The target is the flagellar export chaperone FlgN from Desulfobotulus sp.

Target sequence: MTLIAELVALYAEKNTCFERLLIILEKEGEVLKTGNVAPLWSMAEEKQAVAGGIMAIRERIVRAMEQAGRSLDMPTGTFRTDLLIQRLSHAEAADLEPYVLRTAALKQQVRAAADANLGYLR

Starting minibinder: MLSEEEKDEIIIKILEIIRKMREVDERGAIFVLLYGGFSKNFKNKKDYFSEIFDDEDDEEDGEDYWEKLIENHPELVEELIKLIEKLQ

Here is the predicted structure of the unmutated complex.
Amino acid sequence: MTLIAELVALYAEKNTCFERLLIILEKEGEVLKTGNVAPLWSMAEEKQAVAGGIMAIRERIVRAMEQAGRSLDMPTGTFRTDLLIQRLSHAEAADLEPYVLRTAALKQQVRAAADANLGYLR
Amino acid sequence: MLSEEEKDEIIIKILEIIRKMREVDERGAIFVLLYGGFSKNFKNKKDYFSEIFDDEDDEEDGEDYWEKLIENHPELVEELIKLIEKLQ
Repeated sequence: MTLIAELVALYAEKNTCFERLLIILEKEGEVLKTGNVAPLWSMAEEKQAVAGGIMAIRERIVRAMEQAGRSLDMPTGTFRTDLLIQRLSHAEAADLEPYVLRTAALKQQVRAAADANLGYLR
Repeated sequence: MLSEEEKDEIIIKILEIIRKMREVDERGAIFVLLYGGFSKNFKNKKDYFSEIFDDEDDEEDGEDYWEKLIENHPELVEELIKLIEKLQ
């Protein structure tokens, strides 16, 4: 598997995790509207599992870049997509771009859902 | 072992803390609610959702937001942590 094919697959997996997170947040919002707090504990556990998956995918991306000889020089505990793209050819960056843009859009939707849920708290 | 009623009471108190936080730090309240506010291992936790806030016009992006929340709102965070520990 080429480096760019692996990166595309990893970004697609990460985007699936963000999509799952958005689904959980939408369900959480419905629960918050009812005032029935019992489901919130299990939903928080689901969110943490999804968050753990996202972090694991970040680590896999860094390893894939290192194994291809394109180390990223990222500070510990951070992930910067701009540094990743700088280490790619123009053709590779173009192939990855739709997935990076989708990640950005999903992050905005997740933020909007979380903000809406905060508004439901009375 | 906690009963379901005891768990519900603790969750209600956690939501009250999130509401109090909303009045003084809306971004922090969003973060706590989004993160679950129910983490069992908060002491060793990295800010898993800092990427979600990276797109704001805030030059503090990329820092451990959980640590900043502890620094800025120590009493609310301490109370939150005590409640989370009870759900264990």

All structures and effects on binding here were computed from a model's assessment of the interface, and none was measured.

The first trial put valine in place of the binder's Leu15, leucine in place of Arg22, tyrosine in place of Phe49 and methionine in place of Glu51. On the target, Leu15 had touched Leu40, Arg22 had hydrogen-bonded to the Leu118 and Leu121 backbone, Phe49 had touched Leu21, and Glu51 had paired with Arg58 and Lys107. What followed for predicted binding was severe impairment. No reliable pose emerged to explain why.

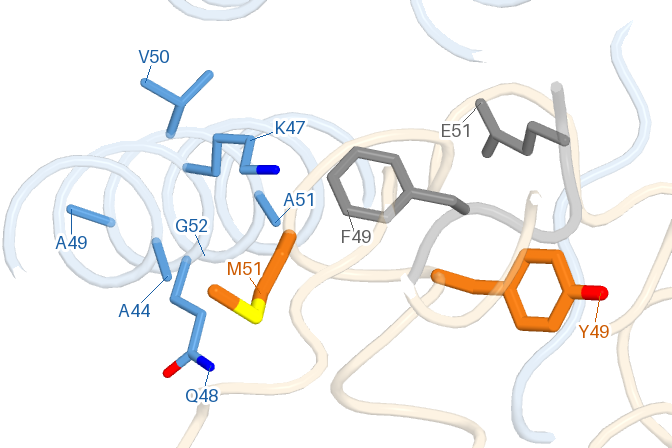
Methionine in place of Glu51 and tyrosine in place of Phe49 near target Lys47 and Ala51, overlaid on the earlier pose, with old side chains gray, new ones orange and target residues blue. The close-ups each come from a single predicted structure, whose polar contacts are dashed; the text goes by what most predictions agree on, which may be fewer bonds.

Next came valine in place of Ile11, phenylalanine in place of Ile18 and valine in place of Leu33. These helical positions had touched target Trp41, Leu121 and Leu118, respectively. The substitutions sharply reduced predicted affinity. The binder could not be placed with confidence, although all three side chains remained hydrophobic.

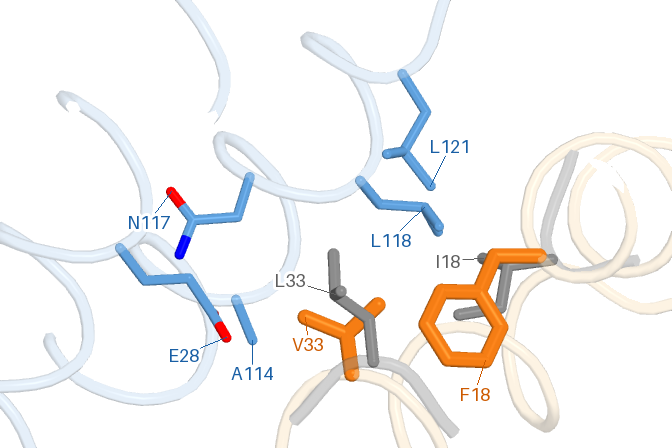
Valine in place of Leu33 and phenylalanine in place of Ile18, near target Leu118 and Leu121.

The third trial put arginine in place of Ile11, methionine in place of Tyr35, phenylalanine in place of Glu51 and glutamate in place of Asp54. Ile11 had rested against target Val37, Leu40 and Trp41, Glu51 had formed salt bridges, and the others had made little contact. When these entered the design, predicted binding improved, and the variant became the working design. In a shifted pose, the loop's Phe51 met target Phe18, Leu21, Ala51 and Ile54, while Glu54 took over the bridges to Arg58 and Lys107. The loop may have benefited from covering a hydrophobic patch without giving up charge pairing.

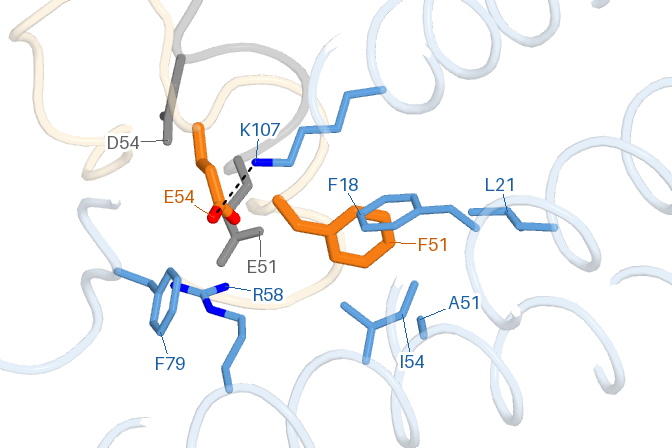
Phenylalanine in place of Glu51 and glutamate in place of Asp54, near target Phe18, Arg58 and Lys107.

Glycine in place of Arg22 came with methionine in place of Phe53 and leucine in place of Asp55. Arg22 had held the target's backbone, Phe53 had touched its Arg111, and Asp55 had grazed its Lys107. With these applied, binding was expected to go down. Met53 still reached Arg111, but glycine lost the arginine's hydrogen bonds, a plausible cause.

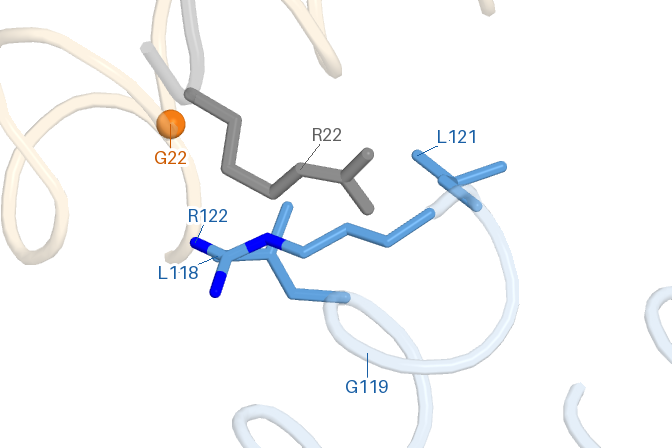
Glycine in place of Arg22, near target Leu118 and Leu121.

The fifth trial put valine in place of Arg22, aspartate in place of Leu33, leucine in place of Phe51 and tyrosine in place of Glu60. The first two had touched target Leu118, Phe51 had covered the hydrophobic patch, and Glu60 had no lasting partner. Where these mutations were made, modelled affinity fell steeply. Leu51 moved to target Met55, and Asp33 paired with target Lys47 but approached Glu28. Charge repulsion may have compounded the lost packing.

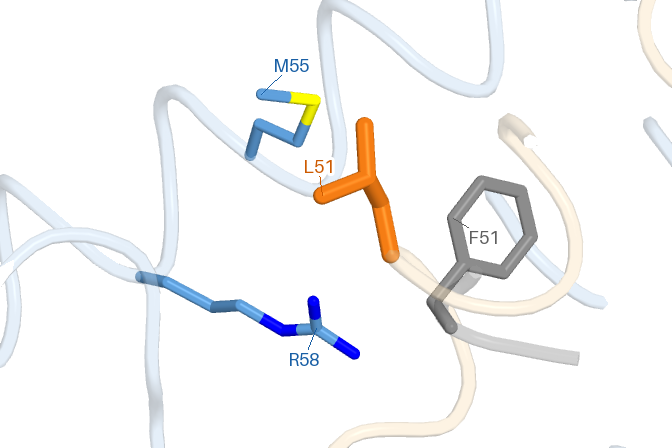
Leucine in place of Phe51 near target Met55 and Arg58, overlaid on the new pose.

Glycine in place of Arg22 returned, with valine in place of Ile52, phenylalanine in place of Asp55 and isoleucine in place of Glu60. Among the three loop residues, only Ile52 had packed steadily, against target Arg111. The predicted result was impaired binding. Phe55 found target Lys107 and Val110, but Gly22 and Val52 lost contact, which probably outweighed that gain.

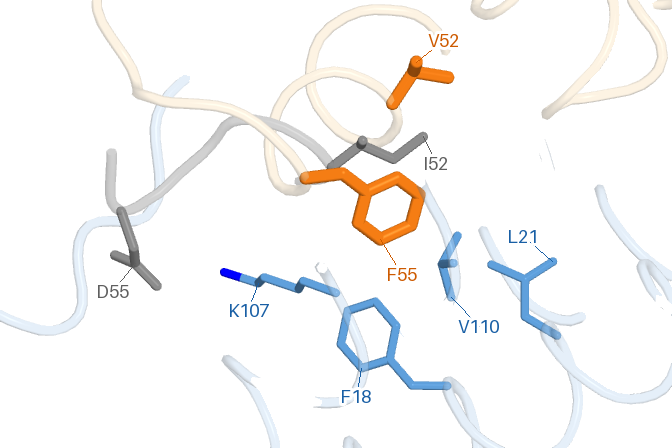
Valine in place of Ile52 and phenylalanine in place of Asp55 near target Lys107 and Val110, overlaid on the new pose.

The seventh trial put tyrosine in place of Leu15, aspartate in place of Arg19 and histidine in place of Phe38. On the target, Leu15 had touched Val37, Leu40 and Trp41, Arg19 had bonded to Arg122's backbone, and Phe38 had grazed Ala44. The substitutions greatly reduced predicted affinity. Tyr15 kept Trp41, Asp19 lost contact, and the binder's Arg22 lost its hydrogen bonds, suggesting a displaced first helix.

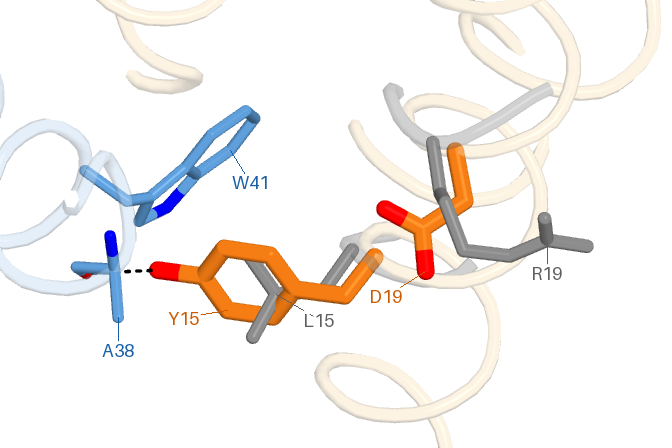
Tyrosine in place of Leu15 and aspartate in place of Arg19, with target Ala38 and Trp41, overlaid on the new pose.

Then came isoleucine in place of Ala29 and tryptophan in place of both Phe38 and Tyr48. Ala29 had touched target Leu118, and the aromatics had sat by target Gln48. When these entered the working design, predicted binding declined drastically. There was no dependable pose, so crowding by the larger side chains is only a guess.

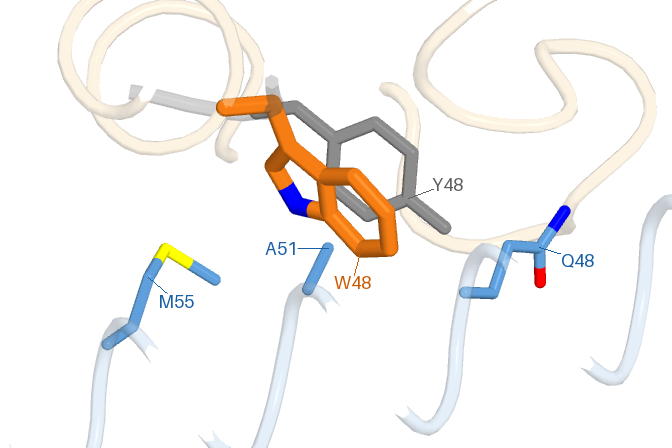
Tryptophan in place of Tyr48, near target Gln48, Ala51 and Met55.

The ninth trial put arginine in place of both Glu26 and Glu54, and asparagine in place of Glu59. Glu26, on the second helix, had faced the like-charged target Asp115, Glu54 had held its salt bridges, and Glu59 had no steady partner. With these applied, binding was expected to go up, and all three were carried forward. As the pose shifted, Arg26 formed a salt bridge with Asp115, while Arg54 bonded to the backbone of target Gly77. Turning repulsion into attraction probably helped, though that mutation was not tested alone.

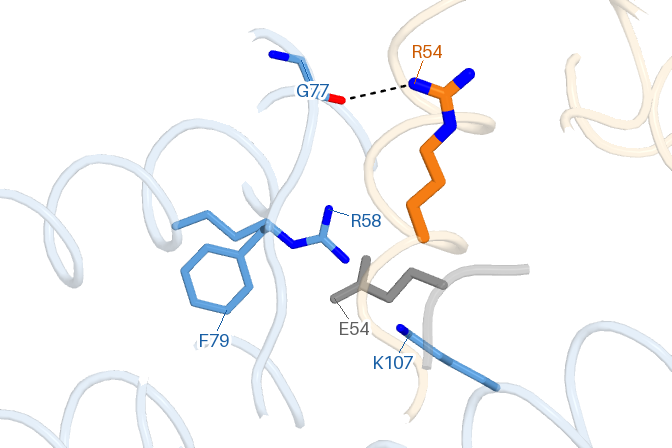
Arginine in place of Glu54, near target Arg58, Gly77 and Lys107.

Glutamate in place of Arg19 came with tyrosine in place of Glu56 and threonine in place of Tyr65. Only Arg19 had steady partners, target Leu121 and Arg122. What followed was a loss of predicted binding. Glu19 kept those contacts and Tyr56 gained target Thr78 and Arg80, so the mutated residues' contacts do not explain it.

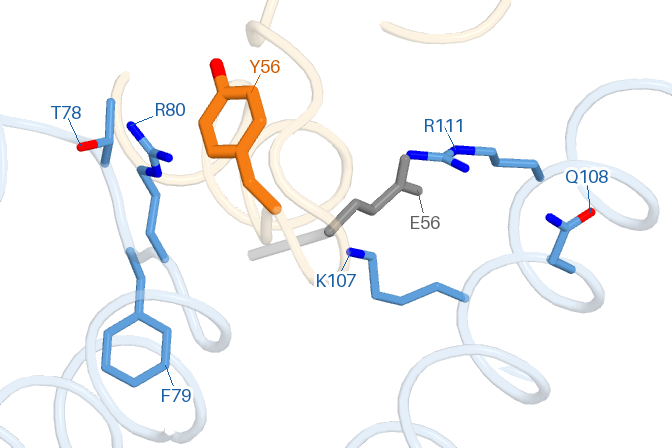
Tyrosine in place of Glu56, near target Thr78 and Arg80.

The eleventh trial put tyrosine in place of Arg22, valine in place of Phe38 and tryptophan in place of Phe51. Arg22 still held the target's backbone, Phe38 now lay against its Leu40, Trp41 and Ala44, and Phe51 against its Met55 and Arg58. The substitutions cut predicted affinity sharply. Trp51 kept those two partners, but Val38 disengaged and Tyr22 bonded to target Asp115 instead of the backbone. Either loss could have mattered.

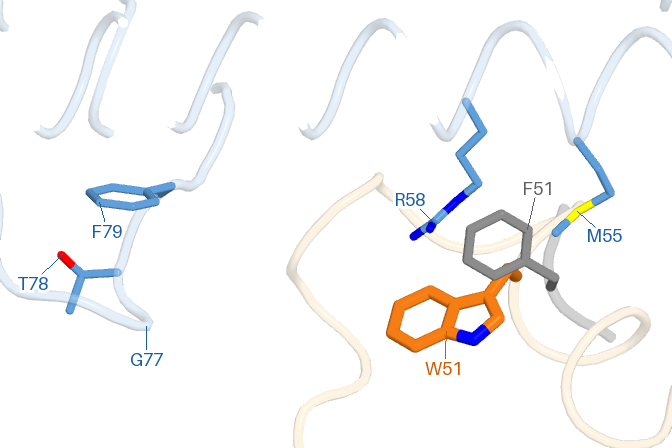
Tryptophan in place of Phe51, near target Met55 and Arg58.

Next were lysine in place of Arg22, aspartate in place of Leu34 and leucine in place of Ile52. Leu34 had nestled against target Leu25, Val110 and Ala114, and Ile52 against target Phe18. When these were introduced, modelled binding declined. Lys22 preserved the arginine's backbone bonds, and Leu52 moved to Val110. Asp34 paired with target Lys47 but sat near Glu28, probably a poor trade for hydrophobic packing.

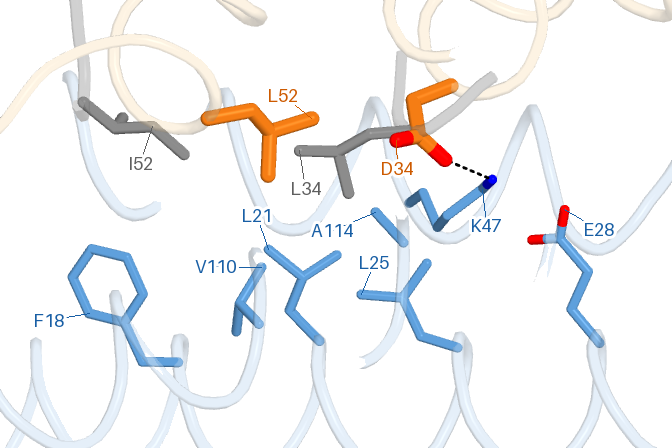
Aspartate in place of Leu34 and leucine in place of Ile52, near target Glu28, Lys47 and Val110.

The thirteenth trial put isoleucine in place of Arg11, glycine in place of Arg22 and glutamate in place of both Arg26 and Phe51. Their target partners had included Trp41, Leu118, Asp115 and Met55, respectively. With these applied, binding was predicted to go down. Ile11 regained its original contacts, but the missing bonds at position 22 and renewed repulsion at 26 likely cost more.

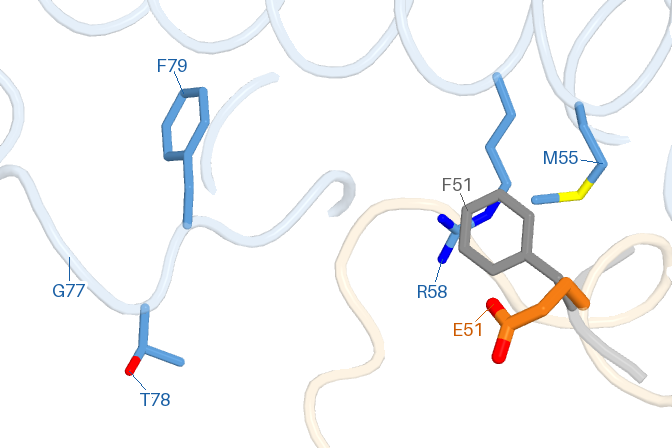
Glutamate in place of Phe51, near target Met55 and Arg58.

Asparagine in place of Arg19 came with lysine in place of Arg26 and tryptophan in place of Phe42. The arginines had bonded to the target's backbone at Arg122 and Asp115, while Phe42 had brushed its Gln48. Where these mutations were made, computed affinity slipped. Lys26 kept the salt bridge, but both backbone bonds vanished, hinting that arginine supplied more than charge.

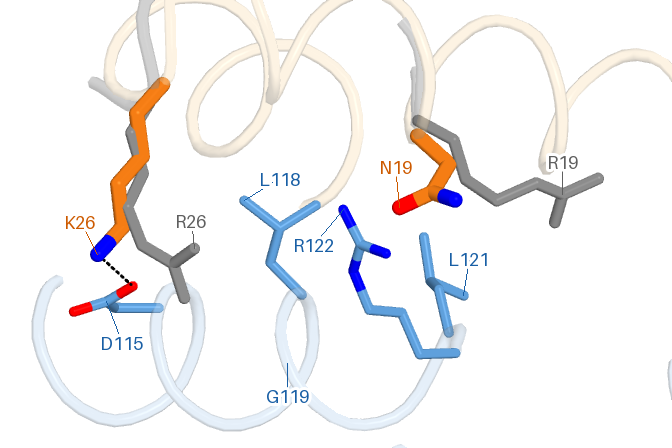
Lysine in place of Arg26 and asparagine in place of Arg19, near target Asp115 and Arg122.

The fifteenth trial put glycine in place of Ala29, proline in place of Gly37 and glutamate in place of Arg54. Ala29 had touched target Leu118, Arg54 had bonded to target Gly77, and Gly37 had no steady partner. What followed was enhanced predicted binding, and this became the working design. Glu54 paired with target Arg58 again, and Phe51 returned to target Phe18. Those contacts may have helped, as might a loop stiffened by proline. Since opposite swaps at position 54 both accompanied gains, its own contribution remained unclear.

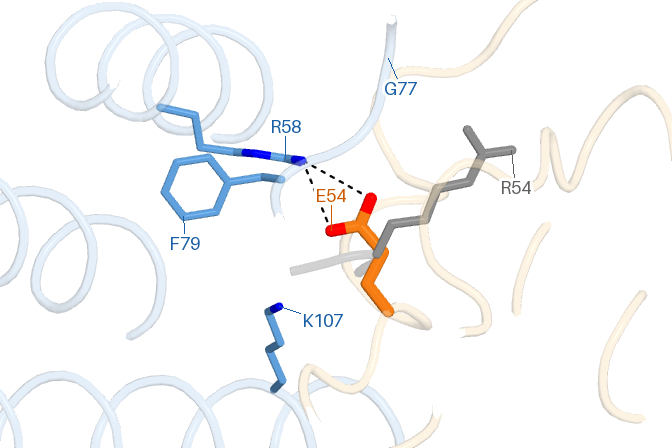
Glutamate in place of Arg54, near target Arg58 and Gly77.

Then came glycine in place of Phe38, arginine in place of Tyr48 and leucine in place of Asp55. On the target, Phe38 had touched Trp41 and Ala44, Tyr48 had touched Gln48, and Asp55 had paired with Arg111. The substitutions reduced predicted affinity. All three positions largely lost contact, which presumably loosened the loop.

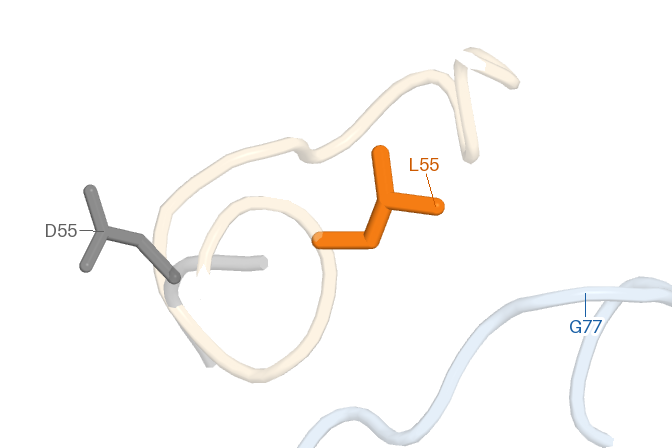
Leucine in place of Asp55, with target Gly77, overlaid on the new pose.

The seventeenth trial put histidine in place of Arg11, threonine in place of Arg22 and proline in place of Glu54. Their target partners had been Trp41, Leu118 with Leu121, and Arg58. When these entered the working design, predicted binding declined steeply. His11 kept Trp41 and Pro54 touched target Arg111, but the backbone bonds and salt bridge disappeared, likely contributing to the drop.

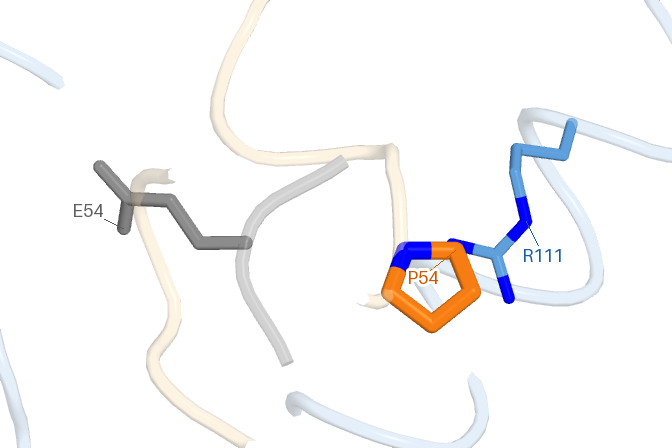
Proline in place of Glu54 near target Arg111, overlaid on the new pose.

Threonine in place of Ile30 came with glutamate in place of Phe42 and serine in place of Glu56. Only Ile30 had packed steadily, against target Ala114 and Asp115. With these applied, binding was expected to go far down. Thr30 kept both partners and added a hydrogen bond, so local contacts offer no explanation, though the first helix lost some of its hold.

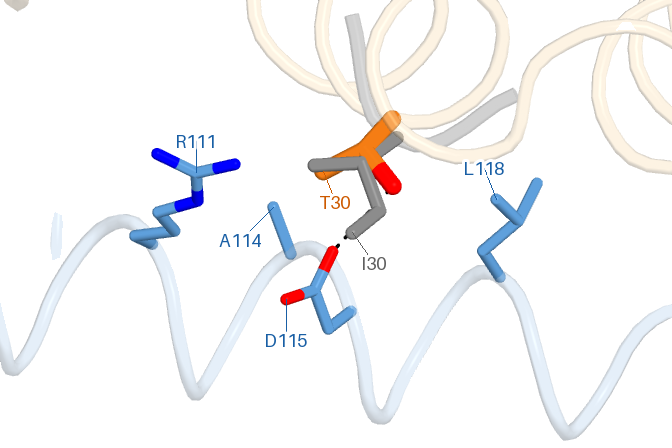
Threonine in place of Ile30, near target Ala114 and Asp115.

The nineteenth trial put phenylalanine in place of Arg26, leucine in place of Glu56 and aspartate in place of Asn59. Arg26 had paired with target Asp115, while the others had made little contact. Where these mutations were made, predicted affinity plunged. Losing that salt bridge is a plausible cause, but there was no trustworthy pose to inspect.

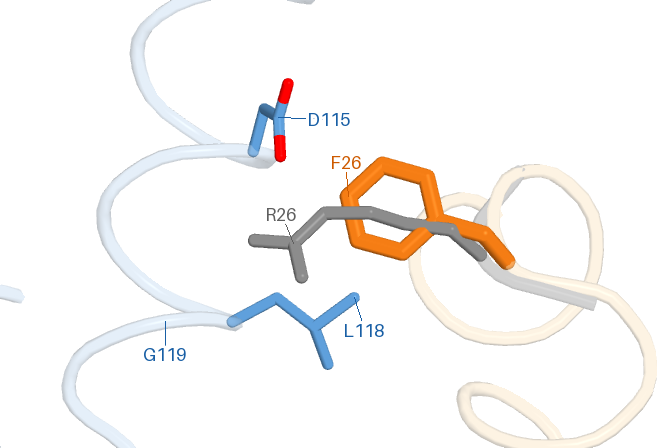
Phenylalanine in place of Arg26 near target Asp115 and Leu118, overlaid on the earlier pose.

The best design came from the fifteenth trial, with a confidently modelled interface and far better predicted binding than the start. Its new residues were Arg11, Arg26, Gly29, Met35, Pro37, Phe51, Glu54 and Asn59.

Final sequence: MLSEEEKDEIRIKILEIIRKMREVDRRGGIFVLLMGPFSKNFKNKKDYFSFIFEDEDDNEDGEDYWEKLIENHPELVEELIKLIEKLQ

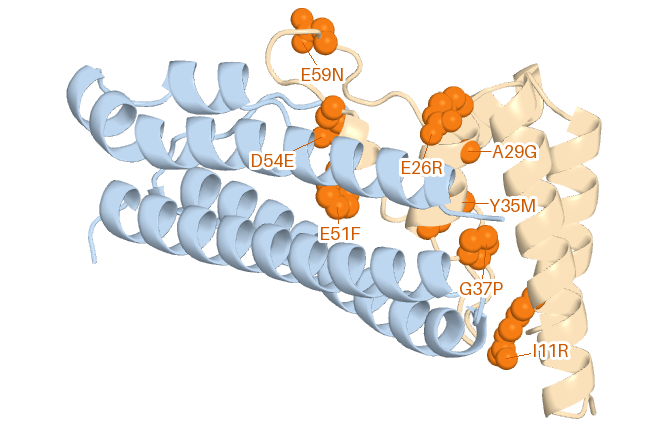
The final complex, with the target pale blue, the binder pale orange and changed side chains as orange spheres.

Because mutations always came in groups, preferences at single positions are inferences. Along the binder's helices, the predictions favor arginines at 19 and 22 beside the target's stretch from Leu118 to Arg122, with Arg22 bonding to its backbone, and another at 26 to pair with target Asp115. They also favor aliphatic packing from Leu15, Ile30, Leu33 and Leu34.

In the loop, they favor Phe38 against target Trp41, Phe51 and Ile52 on the hydrophobic patch around target Phe18, and, less certainly, acidic residues at 54 and 55 facing target Arg58 and Arg111. They argue against shortening the side chain at 22, setting an acid at 26 opposite target Asp115, or putting aspartate at 33 or 34, where it gives up packing and approaches target Glu28.